# A nanobody on the helical face of an NTF2-fold immunity protein

The binder covered a mostly helical surface of a Flavobacterium protein containing an NTF2-fold immunity domain, where leucines and other nonpolar side chains lay among exposed glutamates. All complexes were modelled, so structures and binding outcomes alike were predictions rather than measurements.

Target sequence: MKYTYDTPEEAVASLEKAYSNEDINAIILCKDFIEEAKFILEQTVEAYNLENIELIEETAKALESSLVLTLQENGFPNFKNLKSEIFNLQRFKDNIYVVDERVTYPDNTIYETRIFLSFKNGVWKVALVEE

Starting nanobody, numbered sequentially along its chain: QVQLQESGGGLVQAGGSLRLSCAAAGRTSTVVGYGWFRQAPGKEREFVGTMINTSGKTYYADSVKGRFIISRDNAKNTVYLQMNSLKPEDTAVYYCAALGPTPENLIWYDYWGQGTQVTVSS

In silico complex, binder last:
């Protein structure tokens, strides 16, 4: 299975393809759990200095473990036959960017989300999906 | 979805101790961590401490470090906050919160209890 990460669109498409193929290893590689941990900790421990690298790393490990367990217990999202459109790429801060995603279902139902991505060493990864 | 209920608050003299409980129900197996927060009247909610669910490691705000201890009883799905050497400035409503992904919602989001009042008299 070929997964590509050279653009924000490719990173999102690769994650969605990995979900649809139920490919846990690929899903893990498509996500940036370190940056996800920073987002979550900032929202829940905002009065606390986020320079604690150990806390960030432990949270990232817990996020990865939680995702794997949830997928195994509840099943995987499936993006086959869905139309995904990515637009409005903007820099959020540092090496973090945000896009809008519009997903259209076969019955023409539309869902829109914001997706935060990291860009590190030429590689795009999904950090957080926000509704 | 996770439901949280705090208990164990009350009135205590300075220098005393109190243990708060946070009973968790629902899909607790996927919780990333549990947190304790507090809010005094007229102040913003502040972080007290957290426990990472998978490792059990704990982290505390500087103001409570060495005095407060977070622990858990997995059989009861309950997280505790042991508060020792209490000071009047620890007076607040204490909240527990749970963090964790829910792939069916595709939202990372906090679950919060309703709070329990702790009052420390000098």
């Amino acid at each position: 299975m070929k997964y590509t990460y050279d653009t924000p669109e490719e990173a999102v498409a690769s994650l969605e393809k990995a979900y649809s193929n139920e490919d846990i290893n690929a899903i893990i590689l498509c996500k940036d759990f370190i940056e996800e941990a920073k987002f979550i900790l900032e929202q829940t421990v905002e009065a606390y200095n986020l320079e604690n690298i150990e806390l960030i790393e432990e949270t990232a490990k817990a996020l990865e473990s939680s995702l794997v367990l949830t997928l195994q217990e509840n099943g995987f999202p499936n993006f086959k036959n869905l139309k995904s459109e990515i637009f409005n790429l903007q820099r959020f801060k540092d090496n973090i960017y945000v896009v809008d995603e519009r997903v259209t279902y076969p019955d023409n139902t539309i869902y829109e989300t914001r997706i935060f991505l990291s860009f590190k060493n030429g590689v795009w990864k999904v950090a957080l999906v926000e509704e | 979805q996770v439901q949280l209920q705090e208990s164990g608050g009350g009135l205590v003299q300075a220098g005393g101790s109190l243990r708060l409980s946070c009973a968790a129900a629902g899909r607790t197996s996927t919780v990333v961590g549990y947190g304790w927060f507090r809010q005094a009247p007229g102040k913003e909610r502040e972080f007290v401490g957290t426990m990472i669910n998978t490792s059990g490691k704990t982290y505390y705000a500087d103001s409570v470090k060495g005095r407060f201890i977070i622990s858990r009883d997995n059989a009861k799905n309950t997280v505790y906050l042991q508060m020792n050497s209490l000071k009047p400035e620890d007076t607040a409503v204490y909240y527990c919160a749970a963090l964790g992904p829910t792939p069916e919602n595709l939202i990372w989001y906090d679950y919060w209890g309703q709070g329990t009042q702790v009052t420390v008299s000098s």

Initially, the binder's CDR2 lay near target Glu58, CDR1 near Ala62 and Ser66, and CDR3 near Ile40 and Glu131, while its framework covered Thr44, Val45 and Tyr48. Each mutant was made from the current lead, the best design so far, and carried several replacements, so none could be judged alone.

## The central helix and its flanks

Under T30I and L99R, predicted interaction with the target was strongly disfavoured relative to the start. Binder Thr30 had made a backbone hydrogen bond to target Ser66, and binder Leu99 had rested on target Ile40. The mutant had no reliable pose, though a charge beside nonpolar Ile40 was a plausible liability.

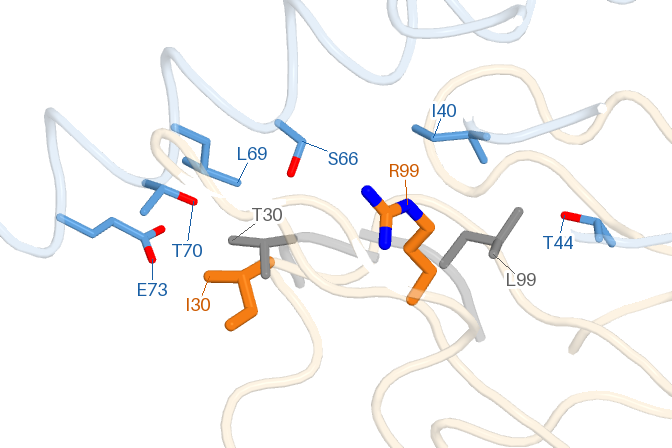
T30I and L99R near target Ile40 and Ser66, with old side chains gray, new ones orange and target residues blue. Throughout, dashed lines are the polar contacts of just the one model drawn; the text follows the consensus of the predictions, so the two can differ.

Mutant S29R/T54I was logged as likely to bind far more tightly than the current lead. Binder Ser29 had only grazed target Leu69 and Glu73, whereas Arg29 formed a salt bridge with Glu73. Binder Ile54 kept threonine's contact with target Ala62 and added Ser65. Elsewhere, binder Thr30 gained target Leu69 and binder Phe37 lost target Val45. Charge pairing and broader packing probably outweighed that loss, and both replacements were carried forward.

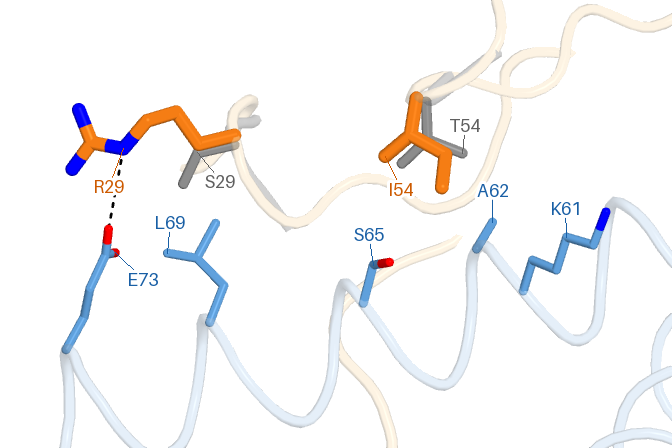
T54I and S29R with target Ala62, Ser65 and Glu73.

With K57H, L99I, T102Y and I107F, the binder was predicted to grip much worse. Binder Lys57 had paired with target Glu54 and Glu58, salt bridges that a mostly neutral histidine would struggle to keep. Binder Leu99 and Ile107 had touched target Ile40 and Glu131 respectively, while binder Thr102 had no steady partner. No dependable pose emerged to locate the cause.

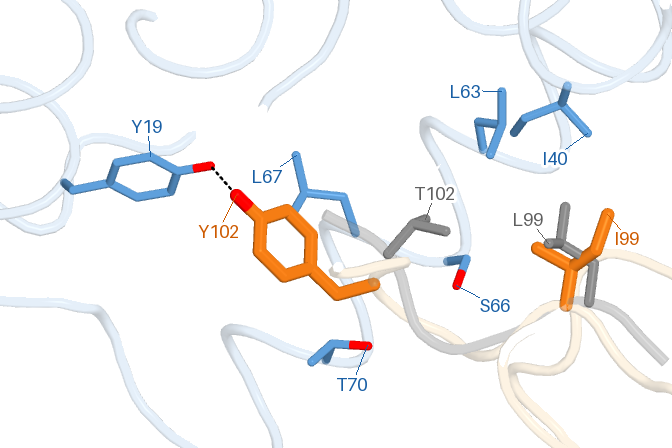
T102Y and L99I near target Tyr19, Ile40 and Leu67.

## CDR3 and the target's C-terminal end

R27S, R29T, E104K and W108F together sharply lowered the computed affinity. Binder Ser27 gave up a glancing contact with target Asn74, and binder Thr29 lost the salt bridge to target Glu73. The pose shifted: binder Lys104, previously an unengaged glutamate, reached target Glu131, and binder Phe108 spread from target Ile40 onto Leu41 and Thr44. However, binder Leu106 left target Tyr19 and Pro77, and binder Ile107 left Glu131. The new contacts apparently could not compensate.

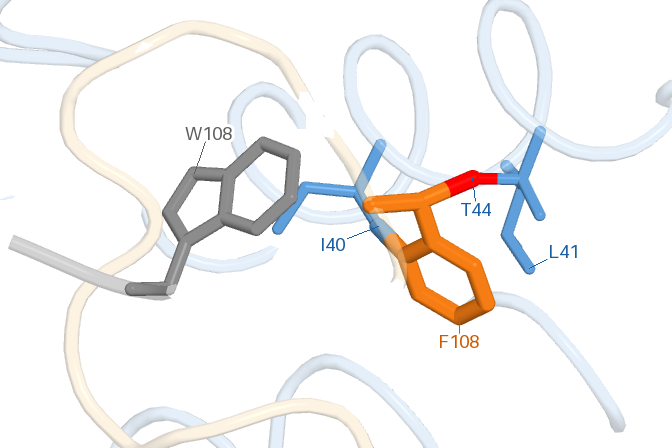
W108F beside target Ile40, Leu41 and Thr44, with the old binder laid onto the new pose.

Under R29S and I107E, modelled interaction was disfavoured. Reverting binder position 29 to serine removed the salt bridge to target Glu73. Binder Glu107 still touched target Glu131, as isoleucine had, but now brought two negative charges together. Both changes plausibly worsened the electrostatics.

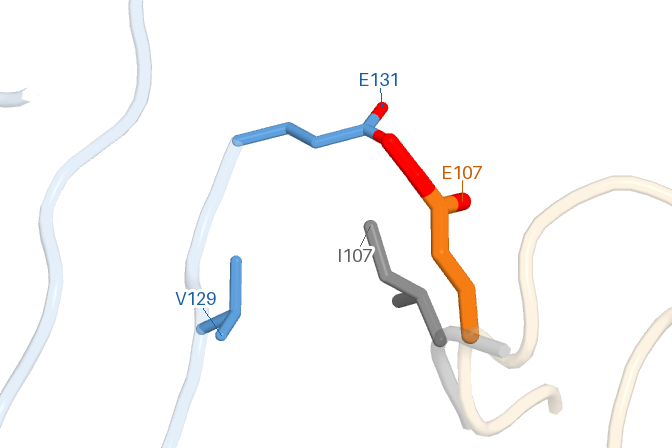
I107E beside target Val129 and Glu131.

Mutant I107H/W108L was predicted to be far looser than the current lead. Binder His107 lost the contact with target Glu131, although binder Leu108 stayed on target Ile40. Neighbouring binder Leu106 came off target Tyr19 and Pro77, and binder Thr30 off target Thr70. The bulky tryptophan may have helped seat the whole loop.

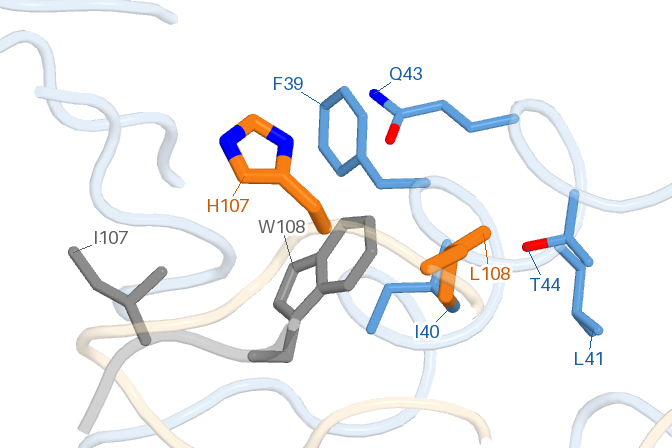
W108L and I107H near target Phe39, Ile40 and Thr44, with the old binder laid onto the new pose.

With L99F and L106I, the predicted grip was much worse. Binder Phe99 added target Thr44 to the Ile40 contact, and binder Arg27 gained a salt bridge to target Glu73. But where binder Leu106 had nestled among target Tyr19, Leu67, Thr70, Leu71 and Pro77, isoleucine reached only Leu67. Branching nearer the backbone seemed to suit this largely hydrophobic patch poorly.

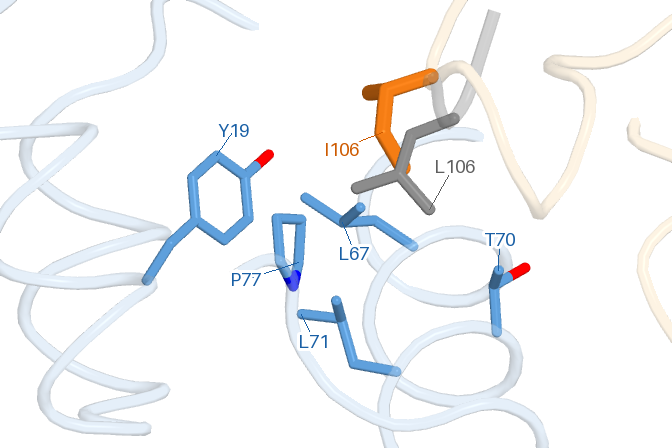
L106I among target Tyr19, Leu67, Thr70, Leu71 and Pro77.

P101L and I107N raised the computed affinity. Binder Pro101 had only skimmed target Thr70, whereas leucine lay against both Leu67 and Thr70, plausibly burying more nonpolar surface. Binder Asn107 kept the contact with target Glu131 and added a hydrogen bond through its amide-bearing residue. Binder Ile54 and Pro103 also gained target Lys61 and Asn74 respectively, although binder Thr30 lost Thr70. Both replacements joined the current lead.

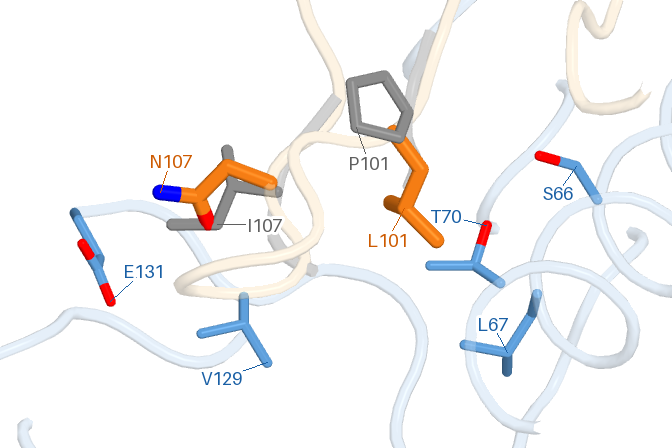
P101L and I107N with target Leu67, Thr70 and Glu131.

## The acidic patch and the CDR3 footprint

Under N53W, S55N, K57S and D110F, predicted interaction was disfavoured. Binder position 53 remained unengaged, and binder Asn55 preserved serine's hydrogen bond to target Glu58. Binder Phe110 settled on target Ile40 and Thr44, improving on aspartate's faint contact. However, binder Ser57 lost lysine's salt bridges to target Glu54 and Glu58, and binder Ile54 left target Lys61 and Ser65, suggesting a less well seated CDR2.

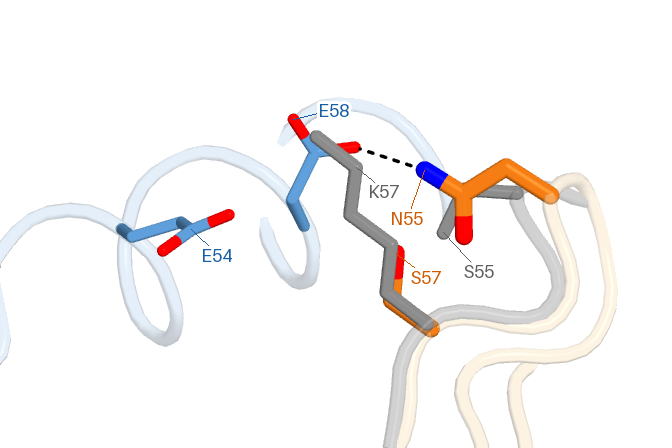
K57S and S55N facing target Glu54 and Glu58.

Mutant T30S/L101F/N107D/W108D was logged as likely to bind far more loosely, and its pose was unresolved. Binder Thr30 had touched target Ser66 and Leu69, and binder Leu101 had covered target Leu67 and Thr70. Binder Asn107 had hydrogen-bonded to target Glu131, and binder Trp108 to target Glu36 while contacting Ile40, Leu63 and Ser66. Both aspartates therefore risked repulsion, and one also removed a broad aromatic surface.

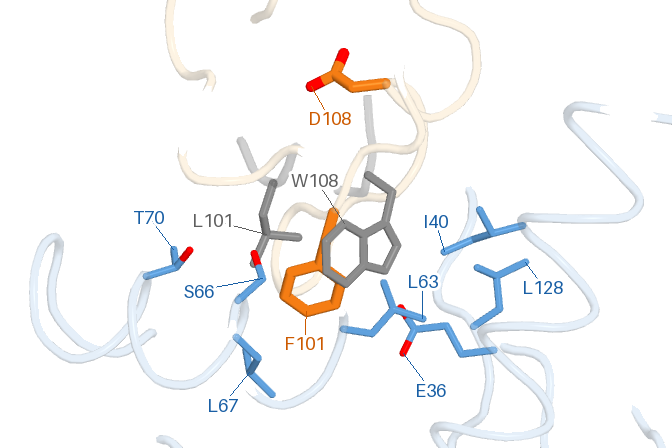
L101F and W108D near target Glu36, Ile40, Leu63 and Leu67.

With G33N, K57S, P103V and N107L, the binder was predicted to grip better. Binder position 33 stayed unengaged, and binder Val103 kept proline's contact with target Asn74. Binder Leu107 traded the hydrogen bond for packing across target Val129 and Glu131. This time binder Ser57 hydrogen-bonded to target Glu58, so the lysine's salt bridges appeared dispensable in this setting. Binder Tyr59 gained target Asn52, while binder Leu106 lost target Leu67 and Leu71. These mixed changes gave no clear cause, but all four replacements were kept.

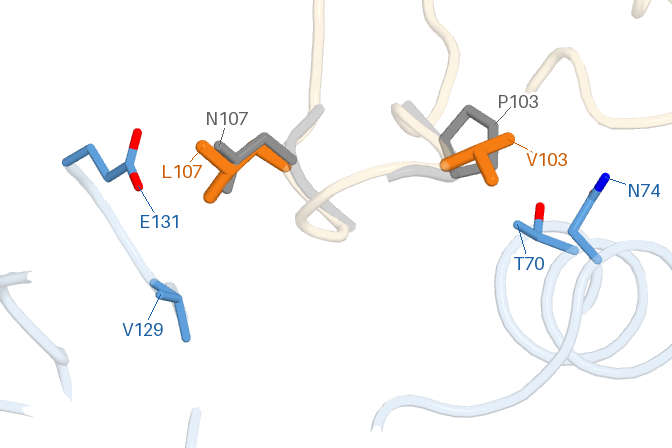
N107L and P103V with target Asn74, Val129 and Glu131.

## CDR1 and its neighbours along the central helix

T30Y and V32I greatly lowered the computed affinity. Binder Tyr30 retained the contacts with target Ser66 and Leu69, reached Thr70, and hydrogen-bonded to Glu73 and Asn74. Binder Ile32 sat on target Ala62 and Leu63 as valine had. Meanwhile, binder Arg27 lost its hydrogen bond to Asn74, and binder Ile52 and Ile54 left target Glu58 and Lys61 respectively. Added bulk may have displaced the neighbours, but the contacts did not explain so large a drop.

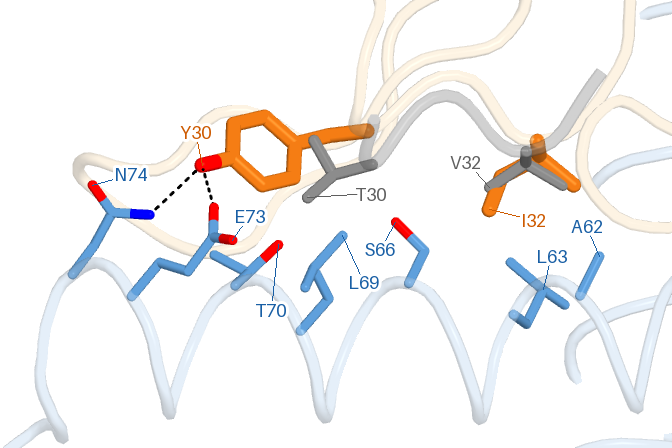
T30Y and V32I along target Ala62, Leu63, Ser66, Glu73 and Asn74.

Under R27K, R29K, T30S and L106I, modelled interaction was disfavoured. The binder's new lysines preserved charge but lost the hydrogen bond to target Asn74 and the salt bridge to Glu73, perhaps lacking arginine's reach and multiple donors. Binder Ser30 kept the backbone bond to target Ser66 but, without threonine's methyl group, lost Leu69. Binder Ile106 held target Pro77 but not Tyr19. Even conservative replacements thinned the interface.

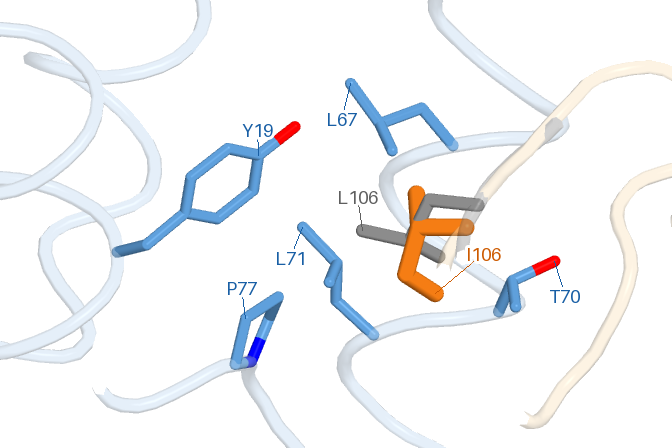
L106I near target Tyr19 and Pro77.

Mutant R27F/V32M/I54A/L101K was predicted to be far looser than the current lead, with no trustworthy pose. Binder Arg27 had bonded to target Asn74, which a phenyl ring could not do. Binder Val32 and Ile54 had flanked target Ala62, and binder Leu101 had covered target Leu67 and Thr70. Crowding from methionine, a gap left by alanine, or a buried lysine could each have contributed.

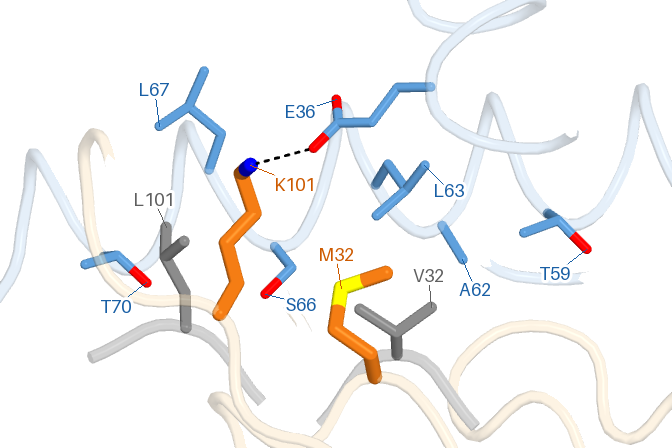
L101K and V32M near target Ala62, Leu63, Leu67 and Thr70.

With R27W, I54V, Y59Q and L99F, the predicted grip was much worse. Binder Trp27 lost target Asn74, and the shorter binder Val54 lost target Lys61, Ala62 and Ser65. Binder Gln59 kept target Leu55 but not tyrosine's contacts with target Asn52 and Glu54. Binder Phe99 reached target Thr44, whereas leucine had only brushed Ile40 and Leu63. Despite scattered gains, packing along the helix receded, probably accounting for the decline.

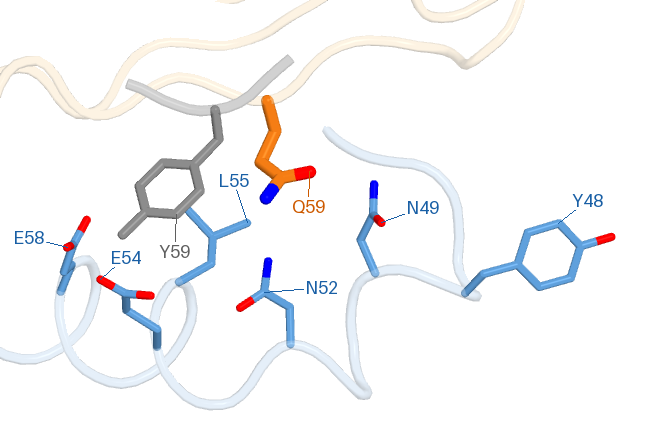
Y59Q near target Asn52, Glu54 and Leu55.

T30P and N105W sharply lowered the computed affinity. Binder Thr30 had supplied the backbone bond to target Ser66 and packing on Leu69, while binder Asn105 had scarcely met target Glu131. Proline lacks a backbone NH and restricts loop shape, so it may have disturbed CDR1, but the model gave no convincing pose to check this.

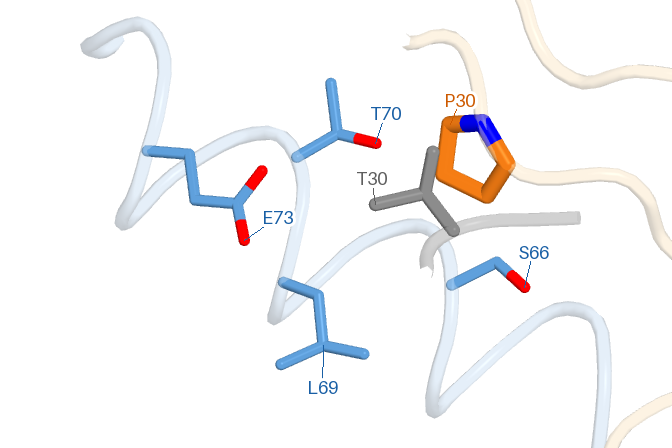
T30P beside target Ser66 and Leu69.

## The whole interface

The best design carried S29R, G33N, T54I, K57S, P101L, P103V and I107L. It had a confidently modelled interface and was predicted to bind far better than the start.

Final sequence: QVQLQESGGGLVQAGGSLRLSCAAAGRTRTVVNYGWFRQAPGKEREFVGTMINISGSTYYADSVKGRFIISRDNAKNTVYLQMNSLKPEDTAVYYCAALGLTVENLLWYDYWGQGTQVTVSS

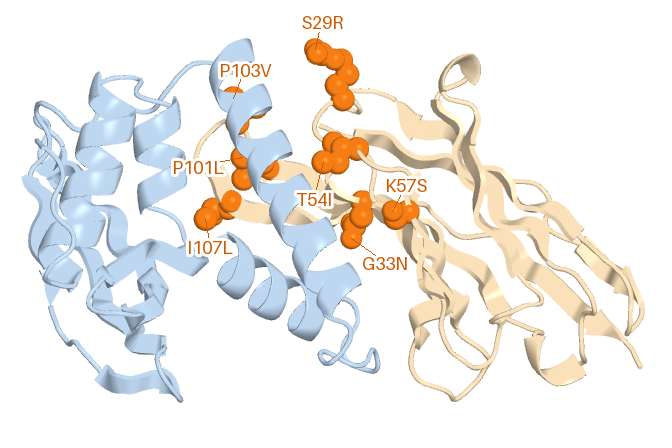
The final complex, with the target pale blue, the binder pale orange and side chains differing from the start shown as orange spheres.

The predictions favoured close nonpolar packing along the target's central helix: binder Val32 on Ala62 and Leu63, binder Ile54 over Lys61, Ala62 and Ser65, and binder Leu101 on Leu67 and Thr70. Binder Thr30 suited target Ser66 and Leu69. CDR3 did best with Trp108 spanning target Glu36, Ile40 and Leu63, Leu106 against target Tyr19 and Pro77, and Leu107 on target Val129 and Glu131. Binder aromatics Phe37, Phe47 and Tyr59 covered the target's flank from Thr44 to Leu55.

At the polar edges, the models favoured binder Arg27 and Arg29 facing target Asn74 and Glu73, and hydrogen-bond donors at binder positions 55 and 57 facing target Glu58. Because replacements always came in groups, the warnings remained inferences: avoid acids near target Glu36 and Glu131, charges at binder positions 99 and 101, smaller side chains at 54 and 108, isoleucine at 106, and proline or extra bulk at 30.